Scientist: The target is the sigma subunit of DNA-directed RNA polymerase from Nostocaceae.

Target sequence: MASFGSDTVGIYLREIGRIDRLLPEQEIFYARLVRSMLALEQQKNLLMQRLKRSPNGSELCAEVNKTEAELTQILEQGQLAKHLMITANLRLVVAVAKKYRWSNLEFLDLIQEGAIGLQKAVEKFEPNRGYKFSTYAKGVDSAVNYQSSCRTISHYSPTP

Starting minibinder: NSPSEAEKREMFADIHRLLMRMLAFYGLGDEEAEELMEKVNEIYEEYEENPSDEIIEELIEVLEEIEEWAEENDYDNLVLTIRFLMKILEGMMQ

The predicted pose of the binder on its target:
């Protein structure tokens, strides 16, 4: 998440304005790495359910038939790919947040909520389904910002 | 072939496709970009015939050249992508 200080919105908008959008081939490449990481995380979660505790590194390696070095690479590559996909699409976050300026949330808070939505979109995006990441991500961001705006209007805030 | 070797070949091919597409996009009409594309293609062909860590090192050296060219032209997204690819390639070596 970007850190915000005085006059930060103007600086933030200039910074994201310099970031080129990803080419379609980049989106596919990065999305595959993200999905490999998520598949590993799912295997770890299933192992945790069977063990009723967190597995150690050796147990996870044996479960997925990979070395610790290979697991580290999958996790690091996936996290970095996710970061690059989020960073390259920050203009979308701003565009969606503008639609919800009517809410009681400050604009910077809408941007933060939209960035969370963008992260969810990256994790759920299926690159082989024939539509652009930006189209999918816009729908997810809009749903997140709408829900956050409705919570602000309500007298009852949901607990996590 | 081990699964690890098949995975390395697939990753190297994916990196090759991505590099060629990005160089063609950013380097349209640029002689240096065309020379870099030729180097990338030659290294890819060598890897396909005889995969080795030495050939991965050769690609990393060319990626350093591409990074410099991208920095000189203020192609920030390309610079970040090249650094990411170098980390992937380093991880593919023993």
């Amino acid at each position: 998440m970007a850190s915000f200080g005085s006059d930060t919105v103007g600086i933030y908008l200039r910074e994201i304005g310099r970031i080129d959008r990803l080419l379609p081939e980049q989106e596919i490449f990065y999305a595959r790495l993200v999905r490999s990481m998520l598949a590993l995380e799912q295997q770890k979660n299933l192992l945790m359910q069977r063990l009723k505790r967190s597995p150690n590194g050796s147990e996870l390696c044996a479960e997925v038939n990979k070395t610790e070095a290979e697991l580290t690479q999958i996790l690091e590559q996936g996290q970095l790919a996710k970061h690059l996909m989020i960073t390259a699409n920050l203009r979308l976050v701003v565009a969606v947040a503008k639609k919800y300026r009517w809410s009681n949330l400050e604009f910077l808070d809408l941007i933060q909520e939209g960035a969370i939505g963008l992260q969810k979109a990256v994790e759920k995006f299926e690159p082989n389904r024939g539509y652009k990441f930006s189209t999918y991500a816009k729908g997810v961001d809009s749903a997140v910002n709408y829900q956050s705006s409705c919570r602000t209007i309500s007298h009852y805030s949901p607990t996590p | 072939n081990s699964p690890s070797e098949a995975e390395k070949r697939e990753m190297f091919a994916d990196i090759h496709r991505l590099l060629m597409r990005m160089l063609a996009f950013y380097g349209l009409g640029d002689e240096e970009a065309e020379e870099l594309m030729e180097k990338v293609n030659e290294i890819y062909e060598e890897y396909e015939e005889n995969p080795s860590d030495e050939i991965i090192e050769e690609l990393i050296e060319v990626l350093e050249e591409i990074e410099e060219w991208a920095e000189e032209n203020d192609y920030d997204n390309l610079v970040l992508t090249i650094r990411f690819l170098m980390k992937i390639l380093e991880g593919m070596m023993q």

All structures and binding effects here come from computation rather than measurement.

Would you expect F25H to help this binder engage the target?

Colleague: Yes, it should help, and it carries forward. Either ring, on binder helix 1, rests against target Leu23. Elsewhere, binder Asn77 gains a hydrogen bond to target Arg21's backbone, so the benefit may be indirect.

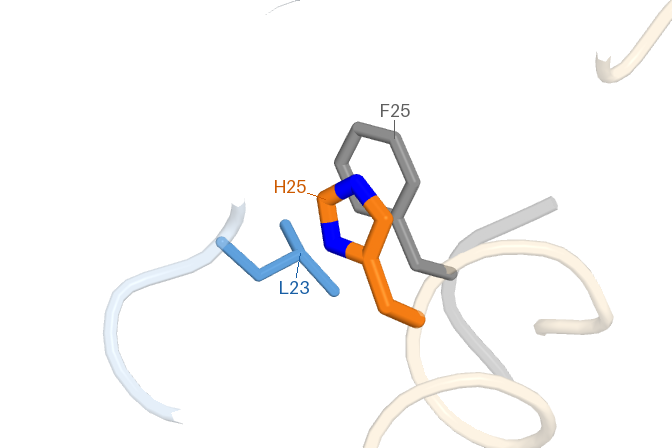
F25H beside target Leu23, with the old side chain gray, the new one orange and target residues blue. Throughout, dashed lines are the polar contacts of just the one model drawn; the discussion ignores those that don't recur across predictions.

Scientist: Can you tell me whether M22H improves or worsens binding?

Colleague: It is predicted to worsen it greatly. Binder Met22 lies against target Leu23 and Gln26, and with histidine no reliable binding arrangement emerges. A rigid, polar ring may fit poorly where a flexible chain sits.

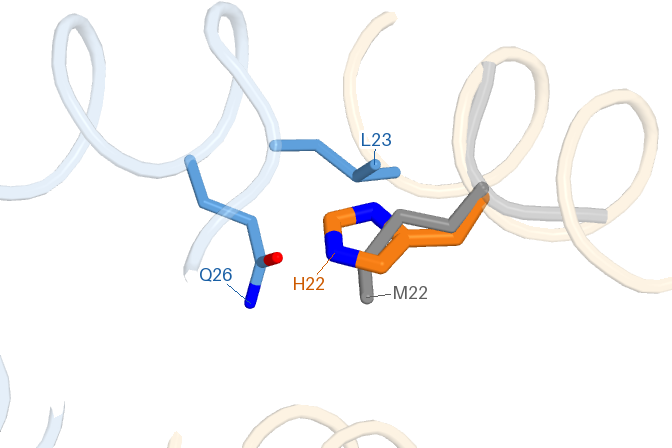
M22H overlaid on the earlier pose, near target Leu23 and Gln26.

Scientist: Where does M11F with F84Y land relative to the best design so far?

Colleague: Far below it, with no dependable predicted complex. Binder Met11 touches target Phe29, while Phe84, on binder helix 4, fills a largely nonpolar pocket including target Tyr30, Leu33 and Leu80. Burying a hydroxyl there could be costly, though either substitution may be responsible.

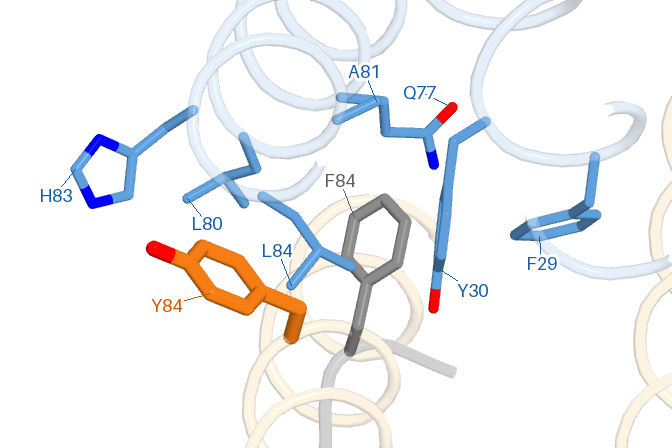
F84Y among target Tyr30, Leu80, Ala81 and Leu84.

Scientist: Would you expect M22R with D76E to help?

Colleague: No, it should hinder engagement severely, leaving the binder's placement uncertain. Binder Asp76 only grazes target Arg18 and Asp20, so I suspect the long, charged replacement for binder Met22, although this round doesn't isolate it.

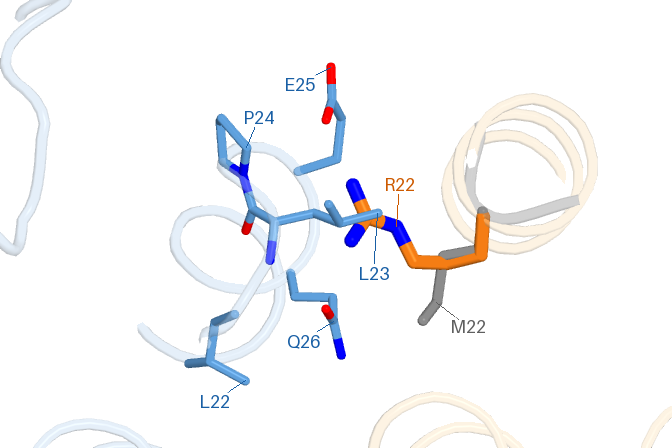
M22R overlaid on the earlier pose, near target Leu23, Glu25 and Gln26.

Scientist: Does R21I with N77Y improve or worsen binding?

Colleague: It worsens predicted binding sharply, and no trustworthy pose remains. Isoleucine cannot reproduce binder Arg21's salt bridge to target Glu25, and tyrosine may disrupt binder Asn77's hydrogen bonds to target Gln26 and the target Arg21 backbone.

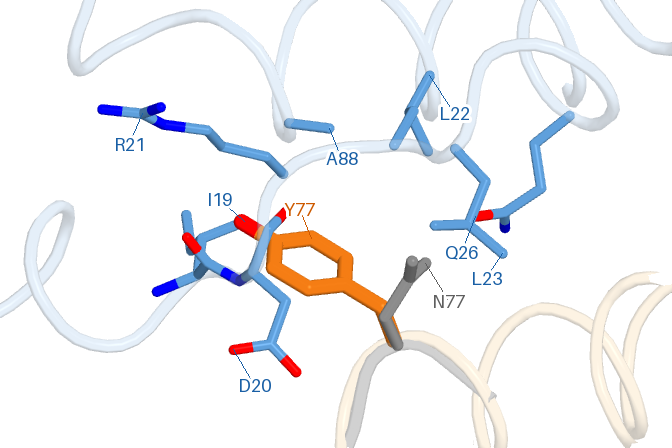
N77Y overlaid on the earlier pose, near target Asp20, Arg21 and Gln26.

Scientist: Where does the S4K variant land?

Colleague: On par in the predictions, so it isn't kept. Binder Ser4, early in helix 1, hydrogen-bonds to target Glu70, and lysine makes a salt bridge instead. The two polar contacts may be worth about the same.

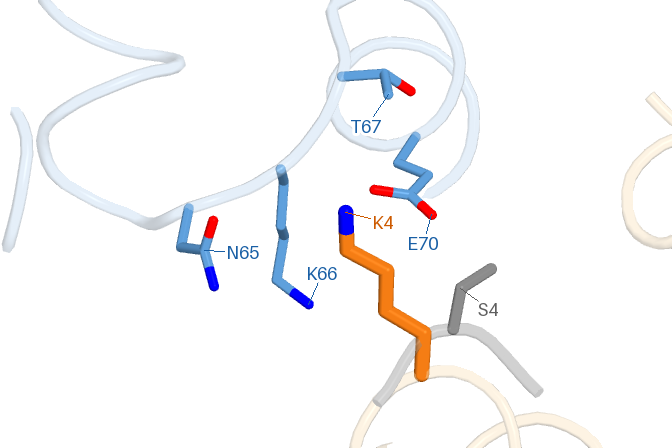
S4K near target Lys66 and Glu70.

Scientist: Should Y26E with Y75M help engagement?

Colleague: No, it should hinder it. Binder Tyr26 brushes target Asp20, whereas glutamate makes no lasting contact, perhaps because like charges repel. Binder loop position 75 has no stable partner either way. Binder Asn77 also loses its bond to the target backbone.

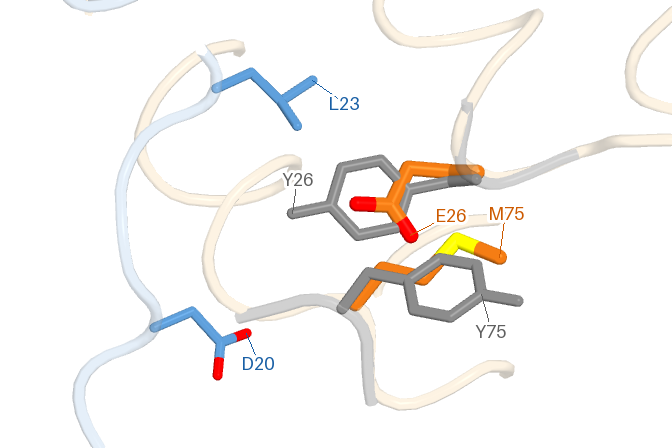
Y26E and Y75M, shown with target Asp20 and Leu23.

Scientist: Can you tell me whether D14Y with L18Y improves or worsens binding?

Colleague: It should worsen it greatly, with no convincing docked arrangement. Binder Asp14 and Leu18 both touch target Phe29, and the leucine also meets target Glu25 and Gln26. Two bulky rings may overcrowd this face of helix 1.

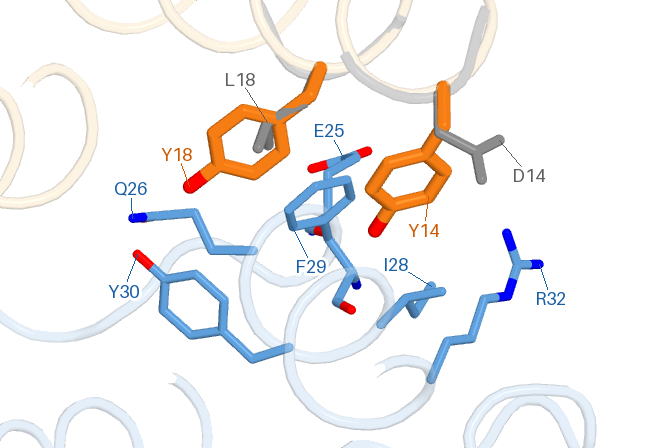
D14Y and L18Y overlaid on the earlier pose, around target Glu25, Gln26 and Phe29.

Scientist: Where does N77Q with K87F land?

Colleague: Above the best design so far in predicted binding, so both join F25H. On helix 4, binder Gln77 trades asparagine's hydrogen bonds for one to target Asp20's backbone and reaches target Leu22. Binder Lys87 only skims target Leu80, while phenylalanine lies against it and target Glu76. Longer reach or added nonpolar contact could explain the gain.

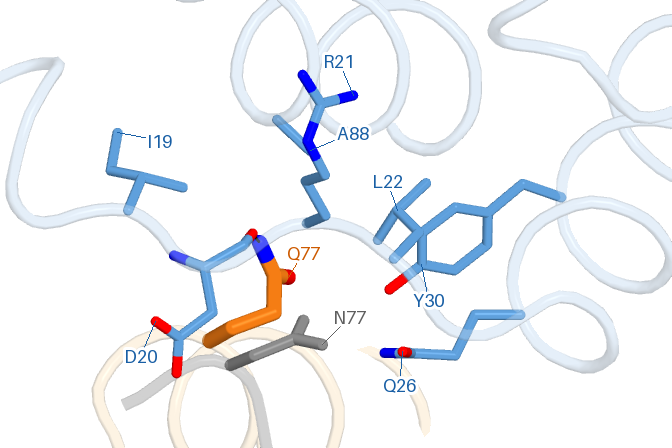
N77Q near target Asp20, Arg21, Leu22 and Gln26.

Scientist: Would you expect L80K with F84L to help?

Colleague: Yes, it should help greatly, and both carry forward. Binder Lys80 retains the contact with target Leu84, probably through its hydrocarbon stem. The binder's own Leu84 occupies phenylalanine's pocket, though without touching target Gln77. Binder Phe87 now reaches target Gln73, and binder Ile88 reaches target Leu33. The smaller leucine may let helix 4 settle better, but neither substitution is tested alone.

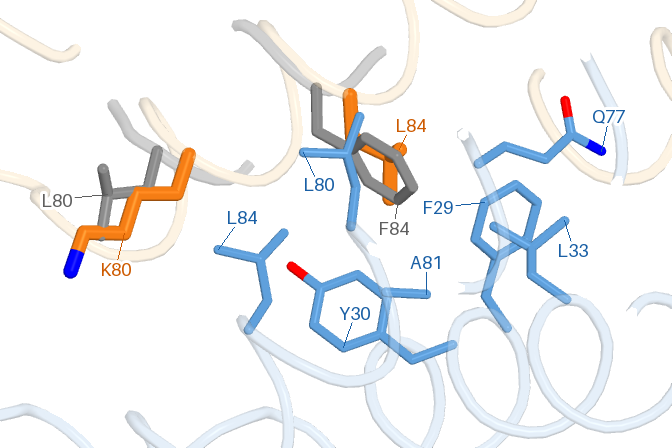
F84L and L80K against target Tyr30, Leu33, Leu80 and Leu84.

Scientist: Does Q77Y with L85I improve or worsen binding?

Colleague: It worsens modelled binding. Binder Tyr77 gives up the bond to target Asp20 but forms others to target Leu84, Thr87 and Ala88. Binder position 85 touches target Phe29 either way. These contacts don't explain the decline.

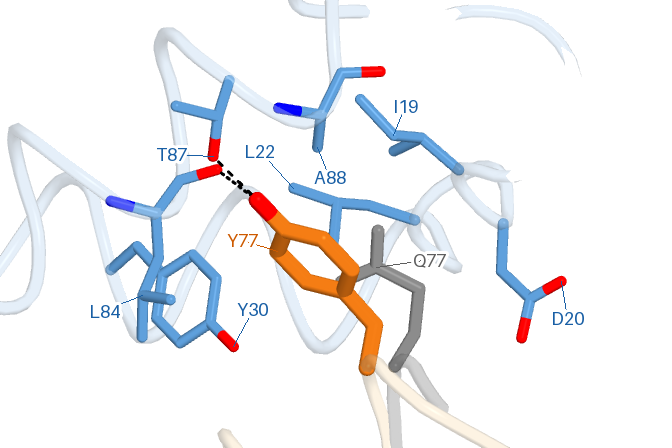
Q77Y among target Asp20, Leu84, Thr87 and Ala88.

Scientist: Where does F87N land relative to the best design so far?

Colleague: Below it, by prediction. Binder Phe87 spreads across target Gln73, Glu76, Gln77 and Leu80, whereas asparagine only hydrogen-bonds to target Gln77. That bond apparently cannot repay the lost surface coverage.

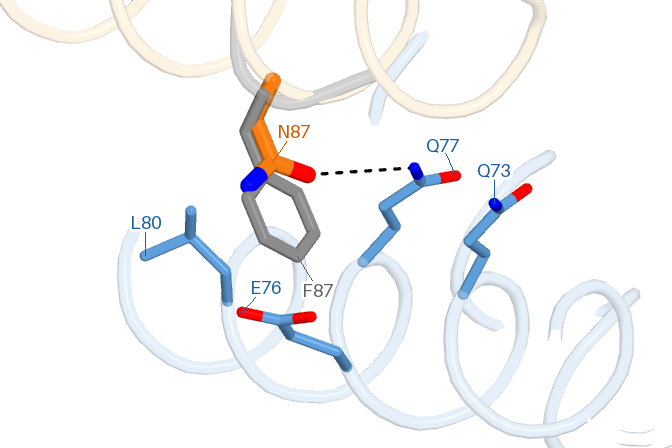
F87N facing target Gln73, Glu76, Gln77 and Leu80.

Scientist: Would I15K with L85F help engagement?

Colleague: No, it should hinder it. Binder Ile15 and Leu85 both meet target Phe29. Phenylalanine keeps that contact, but lysine loses it, as do binder Met11 and Asp14, suggesting a disturbed fit around the ring. Binder Glu7's salt bridge to target Lys66 also disappears.

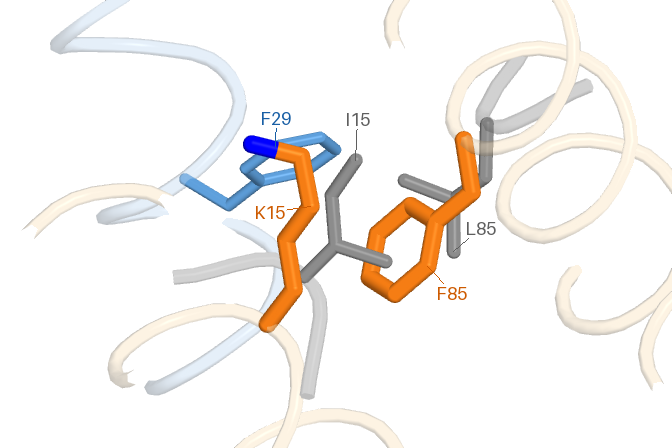
L85F and I15K around target Phe29.

Scientist: Does M22Y improve or worsen binding?

Colleague: It is expected to worsen it drastically. Binder Met22 rests on target Gln26, and the tyrosine variant cannot be placed with confidence. As with histidine, a ring seems a poor substitute for methionine's slender chain.

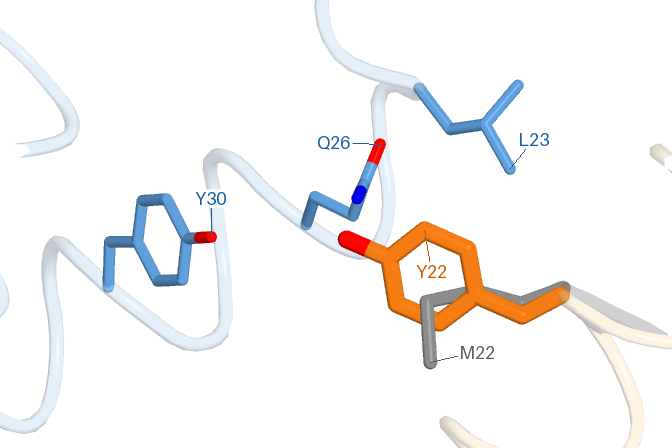
M22Y overlaid on the earlier pose, near target Leu23, Gln26 and Tyr30.

Scientist: Where does R21Y with H25F land?

Colleague: Below the best design so far, as modelled. Binder Tyr21 touches target Leu23 and Glu25 but sacrifices arginine's salt bridge. H25F preserves contact with target Leu23 yet undoes the first round's gain, so both may contribute.

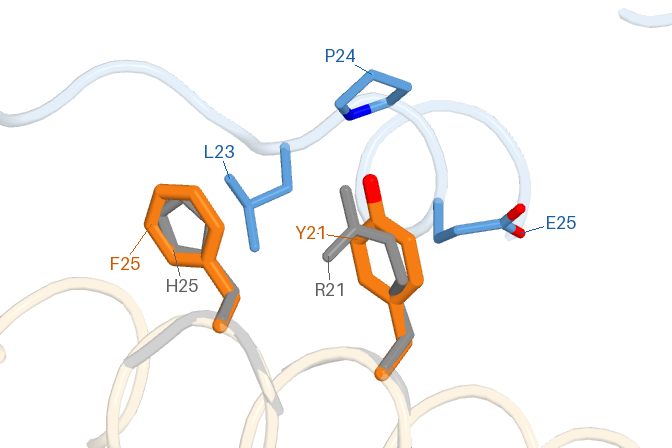
R21Y and H25F beside target Leu23 and Glu25.

Scientist: Would you expect R21S with Y26N to help?

Colleague: No, it should hinder engagement. Binder Ser21 replaces the salt bridge to target Glu25 with a hydrogen bond, and binder Asn26 loses tyrosine's faint contact with target Leu23 and Gln26. A new bridge between binder Asp14 and target Arg32 apparently doesn't compensate.

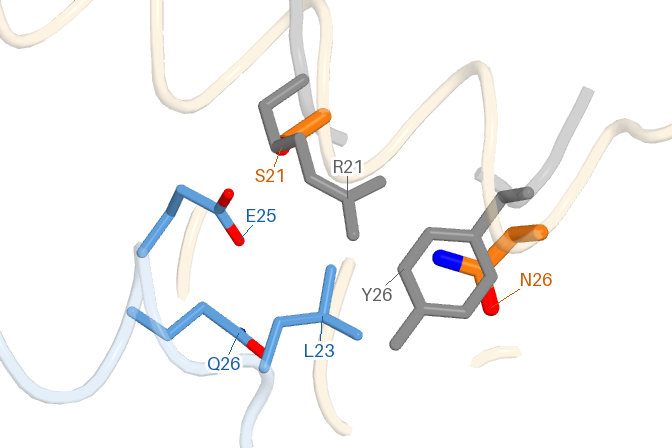
R21S and Y26N near target Leu23, Glu25 and Gln26.

Scientist: Does L18T with M22F improve or worsen binding?

Colleague: It worsens predicted binding markedly, leaving no credible pose. Threonine may be too short to cover target Glu25, Gln26 and Phe29 as binder Leu18 does, while another ring replaces binder Met22 beside target Gln26. Either could be the cause.

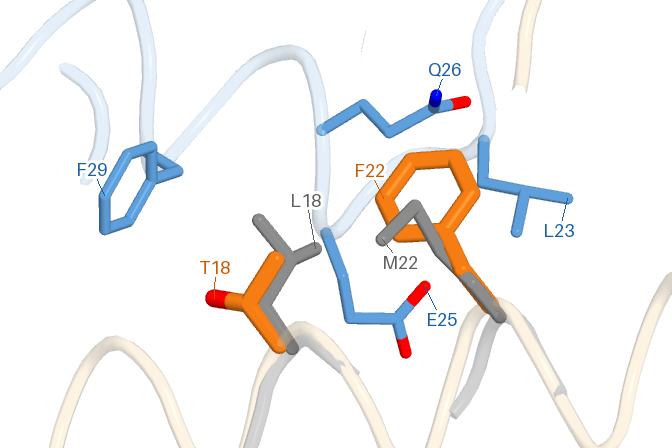
L18T and M22F overlaid on the earlier pose, near target Glu25, Gln26 and Phe29.

Scientist: Where does R21K with K80F land?

Colleague: Below the best design so far in computed binding. Binder Lys21 touches target Glu25 without forming arginine's salt bridge, so charge alone may not suffice. Binder Phe80 contacts target Leu84 as lysine does, and its share of the loss is unclear.

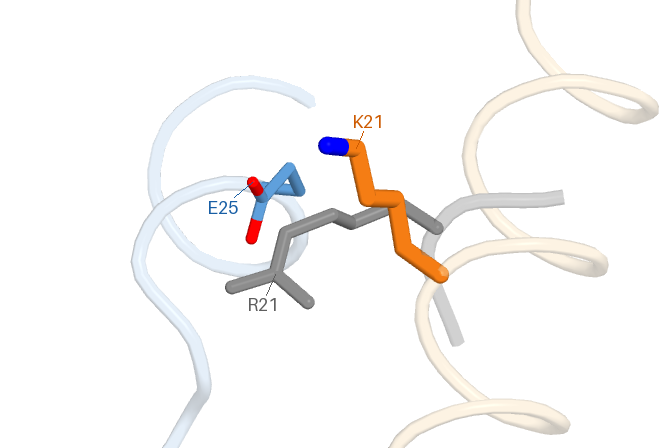
R21K beside target Glu25.

Scientist: Which design is best overall?

Colleague: The one carrying F25H, N77Q, L80K, F84L and K87F, which is predicted to bind far better than the start, with a confidently modelled interface.

Final sequence: NSPSEAEKREMFADIHRLLMRMLAHYGLGDEEAEELMEKVNEIYEEYEENPSDEIIEELIEVLEEIEEWAEENDYDQLVKTIRLLMFILEGMMQ

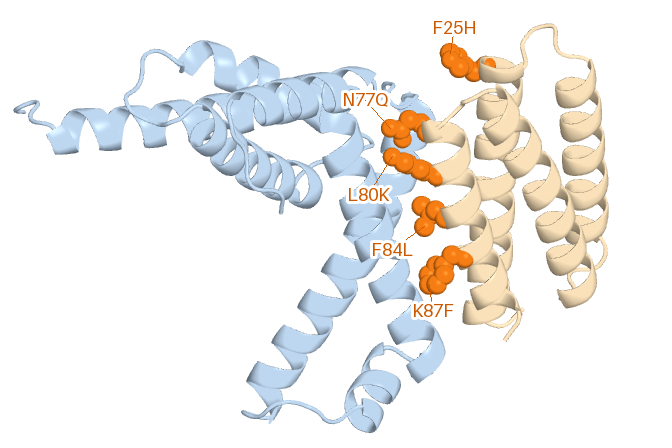
The final complex, with the target pale blue, the binder pale orange and the substituted side chains as orange spheres.

Scientist: What does this target want from a binder?

Colleague: The predictions favor two helices enclosing target Phe29 with nonaromatic, hydrophobic side chains: binder Met11, Ile15, Leu18, Leu85 and Ile88. On binder helix 1, they also favor flexible Met22 against target Gln26, Arg21 bridging to target Glu25, and His25 beside target Leu23.

On binder helix 4, Thr81 hydrogen-bonds to target Gln26 and Tyr30. The favored combination around it has binder Gln77 bonding to the target's loop backbone, Lys80 alongside pocket-filling Leu84, and broad, aromatic Phe87 covering target Leu80.

They argue most directly against rings at binder position 22 and a small polar residue at 87. Paired substitutions also suggest avoiding replacement of binder Arg21, tyrosine at binder position 84, and extra bulk or charge around target Phe29.